The target is Protein YffB from Pseudomonadota.

Target sequence: MSVTLYGIKNCSTMKKAFDWCEERGIEYAFHDYQKLGVPRERLVLWCQAVGWKTLVNTKGTTYRKLSPEQQEITTQSKAVALMLEYPSLIKRPVVEAEGQLLVGFDPALFASFVK

Starting nanobody, with residues numbered sequentially along the chain: QVQLQESGGGLVQAGGSLRLSCAASGHTSDIKLSGWFRQAPGKEREFVGAIFFRRNRTSYADSVKDRFTISRDNAKNTVYLEMNNLKPEDTAVYYCAADDVNDRDYTIPKIYDYWGQGTQVTVSS

Every structure and change in binding described here is a computed prediction, not a laboratory measurement.

What does Asp103Val do to the starting design? The binder's Asp103, in CDR3, lies against the target's Ala29 and Phe30 and hydrogen-bonds to the Phe30 backbone.

Predicted affinity is lower, so the starting design remains the incumbent. Valine contacts the target's Tyr28 instead. The binder's Arg104 also loses a hydrogen bond to the target's Val3 backbone, while its Asp100 gains a salt bridge with the target's Lys9. This exposed strand edge probably needs a polar partner, which valine cannot supply.

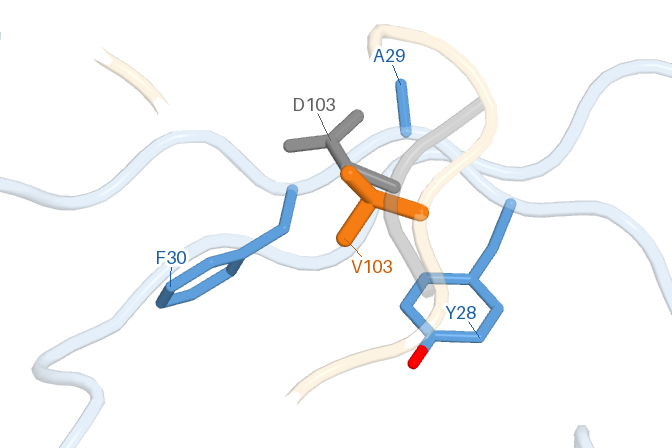
Asp103Val is shown with the old side chain in gray, the new one in orange and the target's Tyr28, Ala29 and Phe30 in blue. Here and below, any dashes link polar atoms that lie close in one sampled model; the text counts only contacts that most of the models share.

How does Arg54Lys fare in CDR2, where the binder's arginine only grazes the target's Glu22 and Glu23?

Predicted binding is about the same, and the incumbent stays. Lysine keeps the positive charge and hydrogen-bonds to the Glu22 backbone, but a bond at the rim of the interface seems to add little.

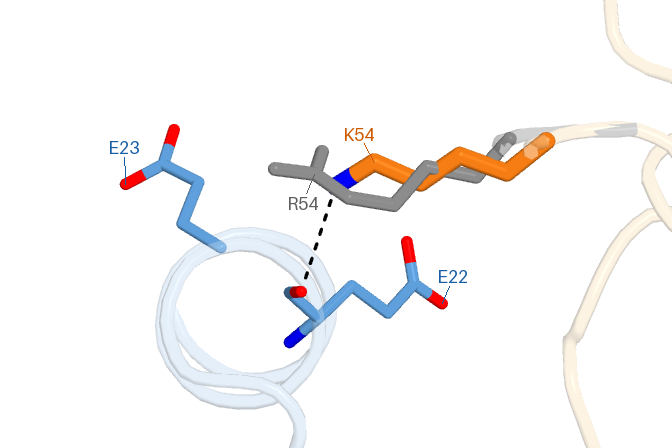
Arg54Lys is shown beside the target's Glu22 and Glu23.

The binder's Asp113, in CDR3, forms salt bridges with the target's Lys9 and Lys35. What follows from Asp113Gln?

The mutant is predicted to bind more weakly and is set aside. Glutamine keeps only a hydrogen bond to Lys9. The binder's Asp100 picks up a salt bridge with that lysine, and its Asn102 loses a backbone hydrogen bond to the target's Tyr28. A neutral amide is probably a poor substitute for a negative charge between two lysines.

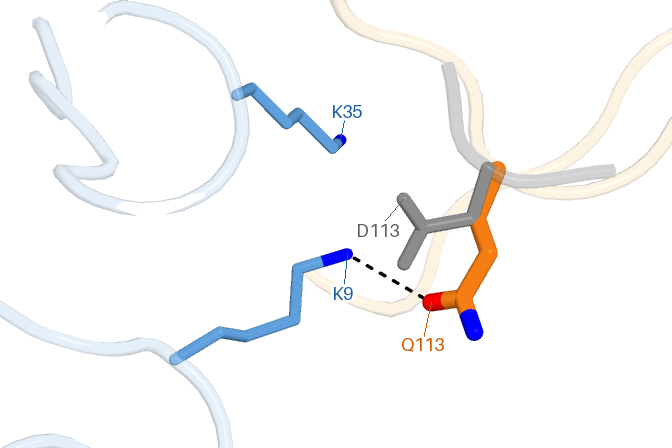
Asp113Gln is shown with the target's Lys9 and Lys35.

What about Arg54Tyr, which puts an aromatic ring where the binder's arginine brushes the target's Glu22 and Glu23?

This mutation is predicted to weaken binding, so Arg54 stays. Tyrosine makes the same faint contact, and the binder's Asp100 gains packing and a salt bridge with the target's Lys9. A bulky ring may suit this acidic rim poorly, but the contacts do not explain the drop.

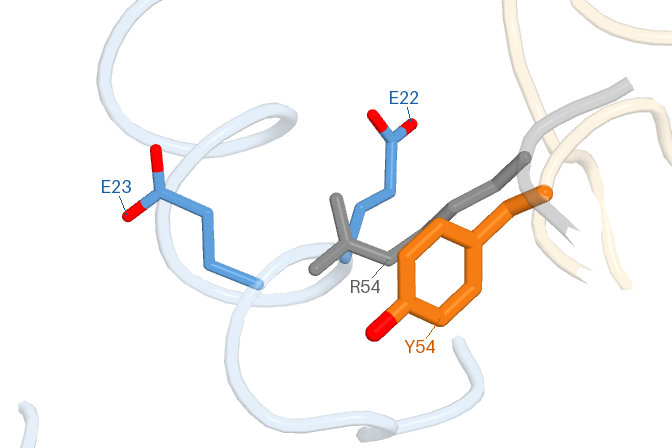
Arg54Tyr is shown near the target's Glu22 and Glu23.

In CDR3, the binder's Asn102 rests against the target's Glu22, hydrogen-bonds to it, and makes a backbone hydrogen bond to the target's Tyr28. How does Asn102Ser compare?

Predicted affinity is higher, and this mutant becomes the incumbent. Serine keeps both the packing and the hydrogen bond with Glu22, although the bond to Tyr28 disappears. Since no contact is added, the reason is uncertain. A small hydroxyl may simply fit more easily beside the target's helix.

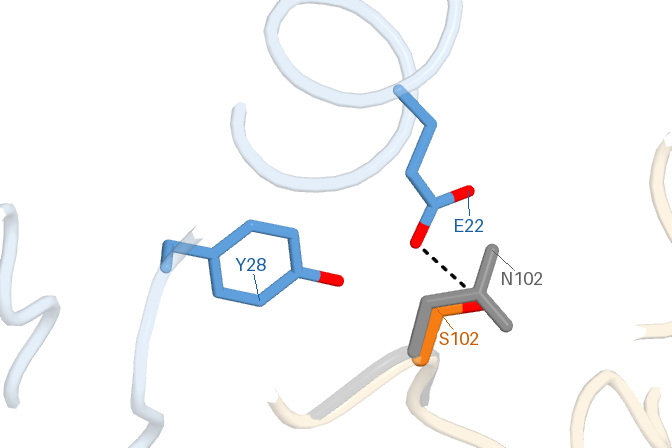
Asn102Ser is shown with the target's Glu22 and Tyr28.

What happens with Val101Tyr? The binder's Val101, in CDR3, nestles among the target's Lys9, Phe18, Tyr28 and Phe30.

Predicted binding is far weaker, and valine is retained. The mutant has no reliable modelled position on the target, so its contacts cannot be read. Valine probably fills a snug, largely aromatic hollow that has no room for tyrosine.

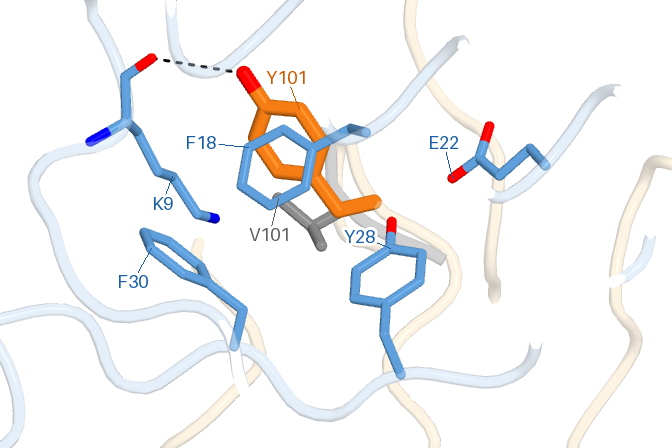
Val101Tyr is shown among the target's Lys9, Phe18, Glu22, Tyr28 and Phe30.

The incumbent's Ser102 touches and hydrogen-bonds to the target's Glu22. What is the effect of Ser102Arg?

The mutant is predicted to bind much more weakly, so serine stays. No trustworthy arrangement of the complex emerges. Arginine could in principle pair with glutamate, but size seems to matter more here: the predictions put serine ahead of asparagine, and both well ahead of arginine.

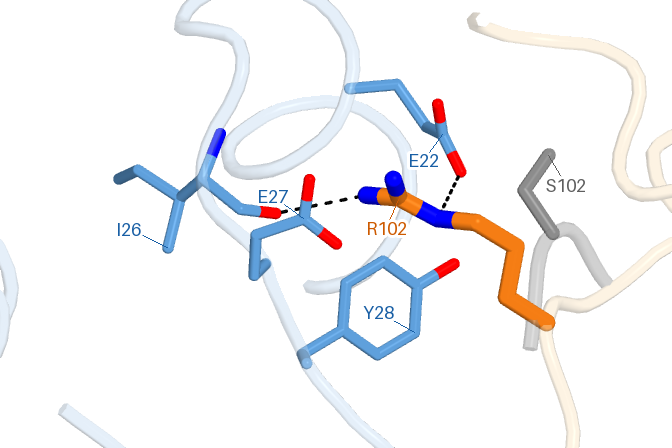
Ser102Arg is shown with the target's Glu22, Ile26, Glu27 and Tyr28.

How does Asp103Asn turn out, given that the binder's aspartate lies on the target's Ala29 and Phe30 and hydrogen-bonds to the Phe30 backbone?

The mutation is predicted to strengthen binding and joins Ser102 in the incumbent. Asparagine preserves all of those contacts. Elsewhere, the binder's Asp100 gains a salt bridge with the target's Lys9, and its Arg54 stops packing against the target's Glu23. That salt bridge also appears in mutants with weaker predicted binding, so it is unlikely to be the whole explanation. Asparagine probably helps by keeping the hydrogen bond that valine loses while avoiding the cost of partly burying a charge.

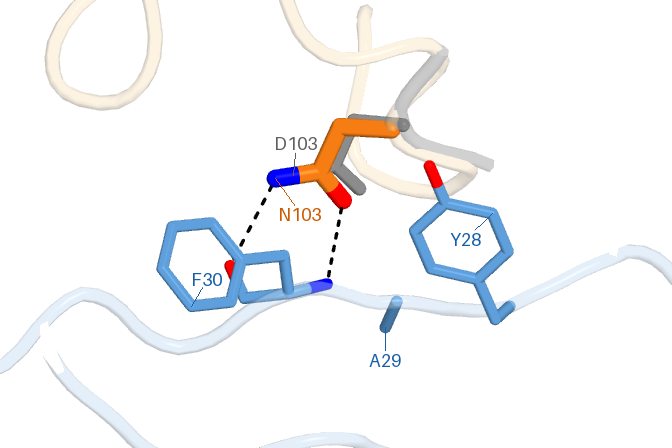
Asp103Asn is shown against the target's Tyr28, Ala29 and Phe30.

What comes of Arg54Gly, which removes the binder side chain that skims the target's Glu22 and Glu23?

Predicted affinity is essentially unchanged, and the incumbent keeps Arg54. Glycine makes no lasting contact with the target. With lysine and glycine both tolerated, the position appears to contribute little, and the setback with tyrosine is hard to blame on lost charge alone.

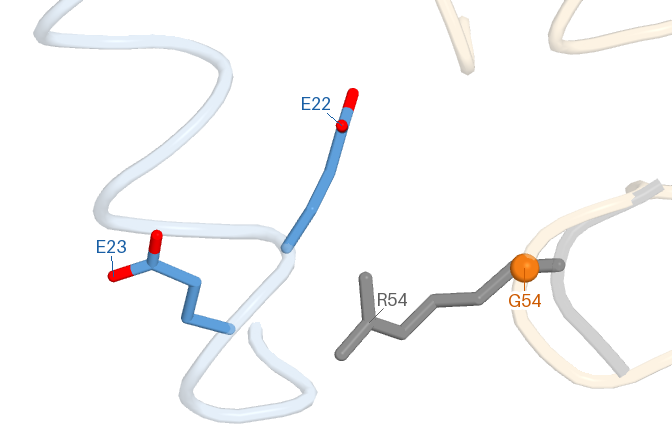
Arg54Gly is shown beside the target's Glu22 and Glu23.

The binder's Arg55, also in CDR2, has no consistent contact with the target. How does Arg55Tyr do?

The mutant is predicted to bind about as tightly as the incumbent and is not adopted. Tyrosine finds no regular partner either, which suggests that this side chain lies outside the working interface.

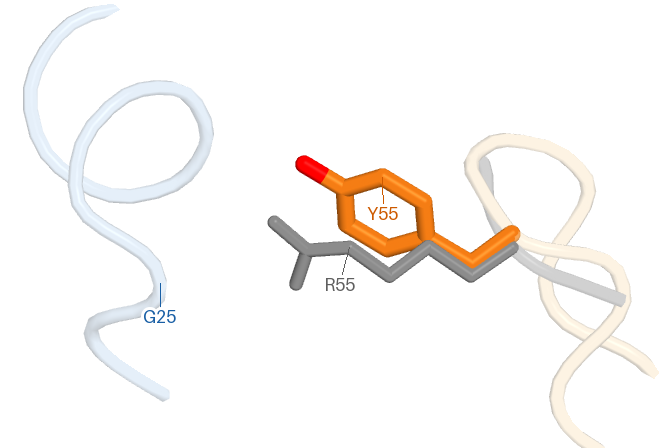
Arg55Tyr is shown near the target's Gly25.

What does Tyr112Ser do in CDR3, where the binder's tyrosine makes only glancing contact with the target's Lys35?

Predicted affinity is far lower, so Tyr112 stays. The mutant cannot be placed on the target with confidence, and the loss of so faint a contact does not explain that. The ring may support the shape of CDR3, positioning the neighboring Ile111 and Asp113, both of which engage Lys35.

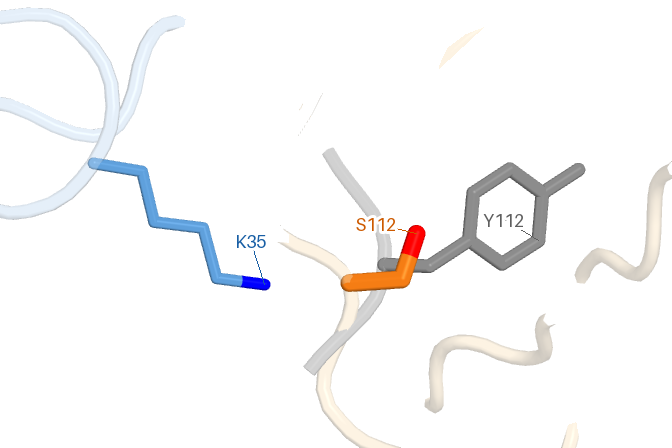
Tyr112Ser is shown with the target's Lys35.

The binder's Asp105, in CDR3, just reaches the target's Ala29. What is the result of Asp105Tyr?

This mutant is predicted to bind more tightly and becomes the incumbent, carrying Ser102 and Asn103 with it. Tyrosine spreads over the target's Ala29, Phe30, His31 and Leu36, while the binder's Asn103 gives up its contact with Ala29. The broad ring probably helps by covering a partly hydrophobic surface that the short, charged aspartate leaves unused.

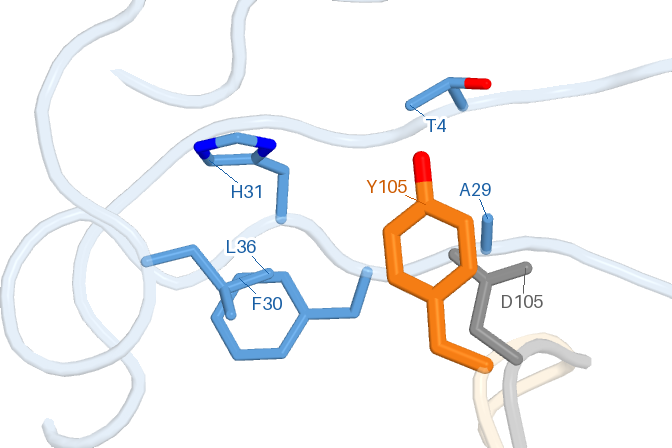
Asp105Tyr is shown with the target's Thr4, Ala29, Phe30, His31 and Leu36.

How does Ser34Met fare in CDR1, where the binder's serine has no stable contact with the target?

Predicted binding holds roughly level, and the incumbent is unchanged. Methionine does not engage the target either, so its extra length and hydrophobicity apparently have nothing to act on at the interface.

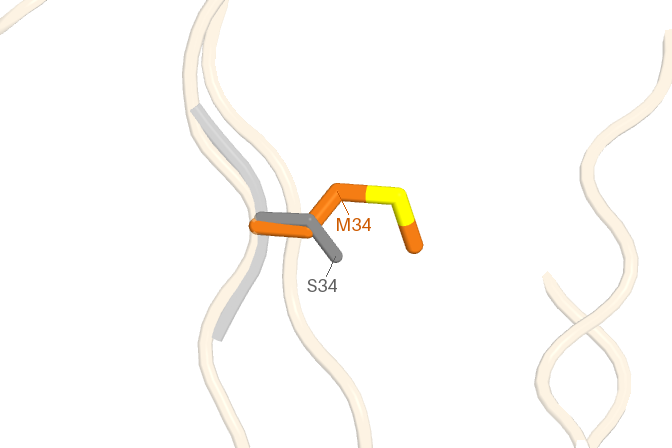
Ser34Met is shown, with no target residue close enough to draw.

The binder's Phe53, in CDR2, makes no persistent contact with the target. What follows from Phe53Leu?

Predicted affinity stays about where it is, and the mutation is not carried forward. Leucine likewise remains off the target. The binder's Arg55 gains a hydrogen bond to the backbone of the target's Glu22, but as with Lys54, such a bond seems to be worth little.

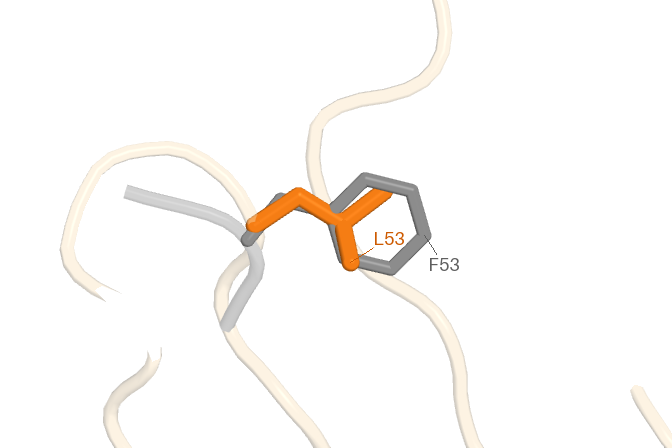
Phe53Leu is shown, with no target residue within drawing range.

What happens with Asn103Gly, when the incumbent's asparagine sits against the target's Phe30 and hydrogen-bonds to its backbone?

The mutation is predicted to weaken binding sharply, so Asn103 is kept. The modelled complex is too uncertain to give new contacts. Glycine has no side chain for packing or hydrogen bonding, and it may also loosen the loop. That would fit its faring worse than valine, which at least retains some packing.

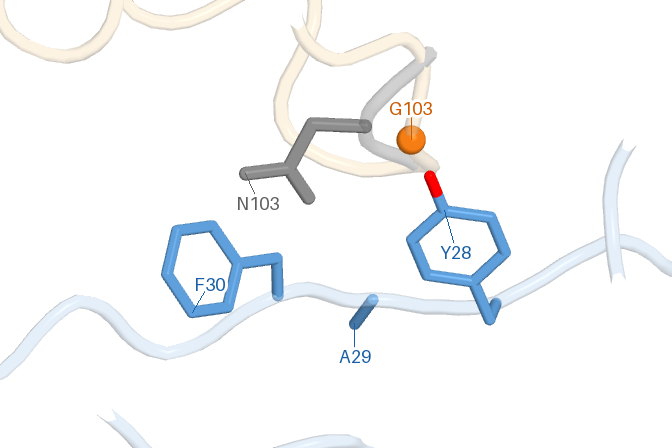
Asn103Gly is shown beside the target's Tyr28, Ala29 and Phe30.

The binder's Asn56, in CDR2, has no regular partner on the target. How does Asn56Gly compare?

Predicted binding is much the same, and the incumbent stands. Glycine also stays clear of the target, so the mutation probably removes nothing the interface uses.

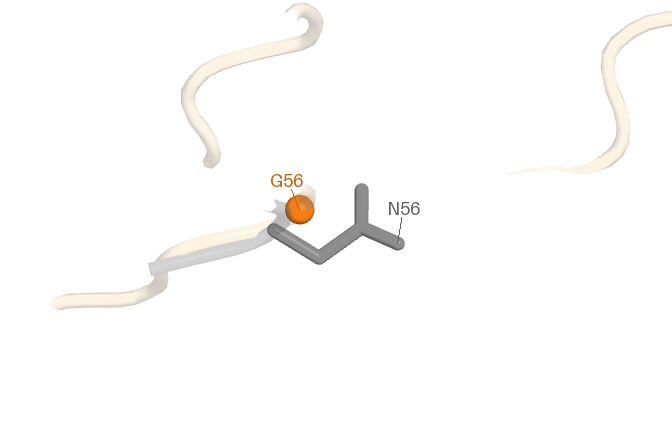
Asn56Gly is shown, with no target residue near enough to include.

The best design overall is Asn102Ser + Asp103Asn + Asp105Tyr. Its predicted binding is far stronger than that of the starting nanobody, and its interface is modelled with confidence.

Final sequence: QVQLQESGGGLVQAGGSLRLSCAASGHTSDIKLSGWFRQAPGKEREFVGAIFFRRNRTSYADSVKDRFTISRDNAKNTVYLEMNNLKPEDTAVYYCAADDVSNRYYTIPKIYDYWGQGTQVTVSS

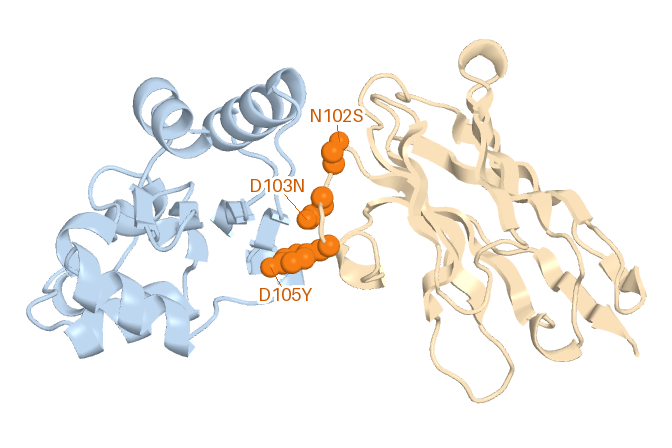
The whole final complex is shown with the target in pale blue, the binder in pale orange and the side chains that differ from the start as orange spheres.

What, then, does this target want from a binder? The predictions favor an interface carried mainly by CDR3. They favor a compact hydrophobic side chain at binder position 101 for the hollow around the target's Phe18, Tyr28 and Phe30, and a small hydrogen-bonding one at 102 for its Glu22. Position 103 does best with a neutral amide for the Phe30 backbone, and 105 with an aromatic ring across the target's Ala29, Phe30, His31 and Leu36. They also favor keeping the binder's Tyr112, and a negative charge at 113 facing the target's Lys9 and Lys35.

Other modelled contacts are present but untested by mutation. The binder's Asp99 and Asp100 add salt bridges at that lysine patch, and its Arg104, Lys110 and Ile111 hold the target's Tyr28, Leu36 and Lys35, respectively. Outside CDR3, the binder's Lys32 pairs with the target's Asp19 and Glu22, despite the like charge of nearby Lys15, and its Arg57 pairs with the target's Glu27.

In the binder, the predictions argue against bulk at 101 or 102, valine or glycine at 103, serine at 112, a neutral amide at 113 and tyrosine at 54. The other mutations tried, at 34 and 53 through 56, leave predicted affinity about the same.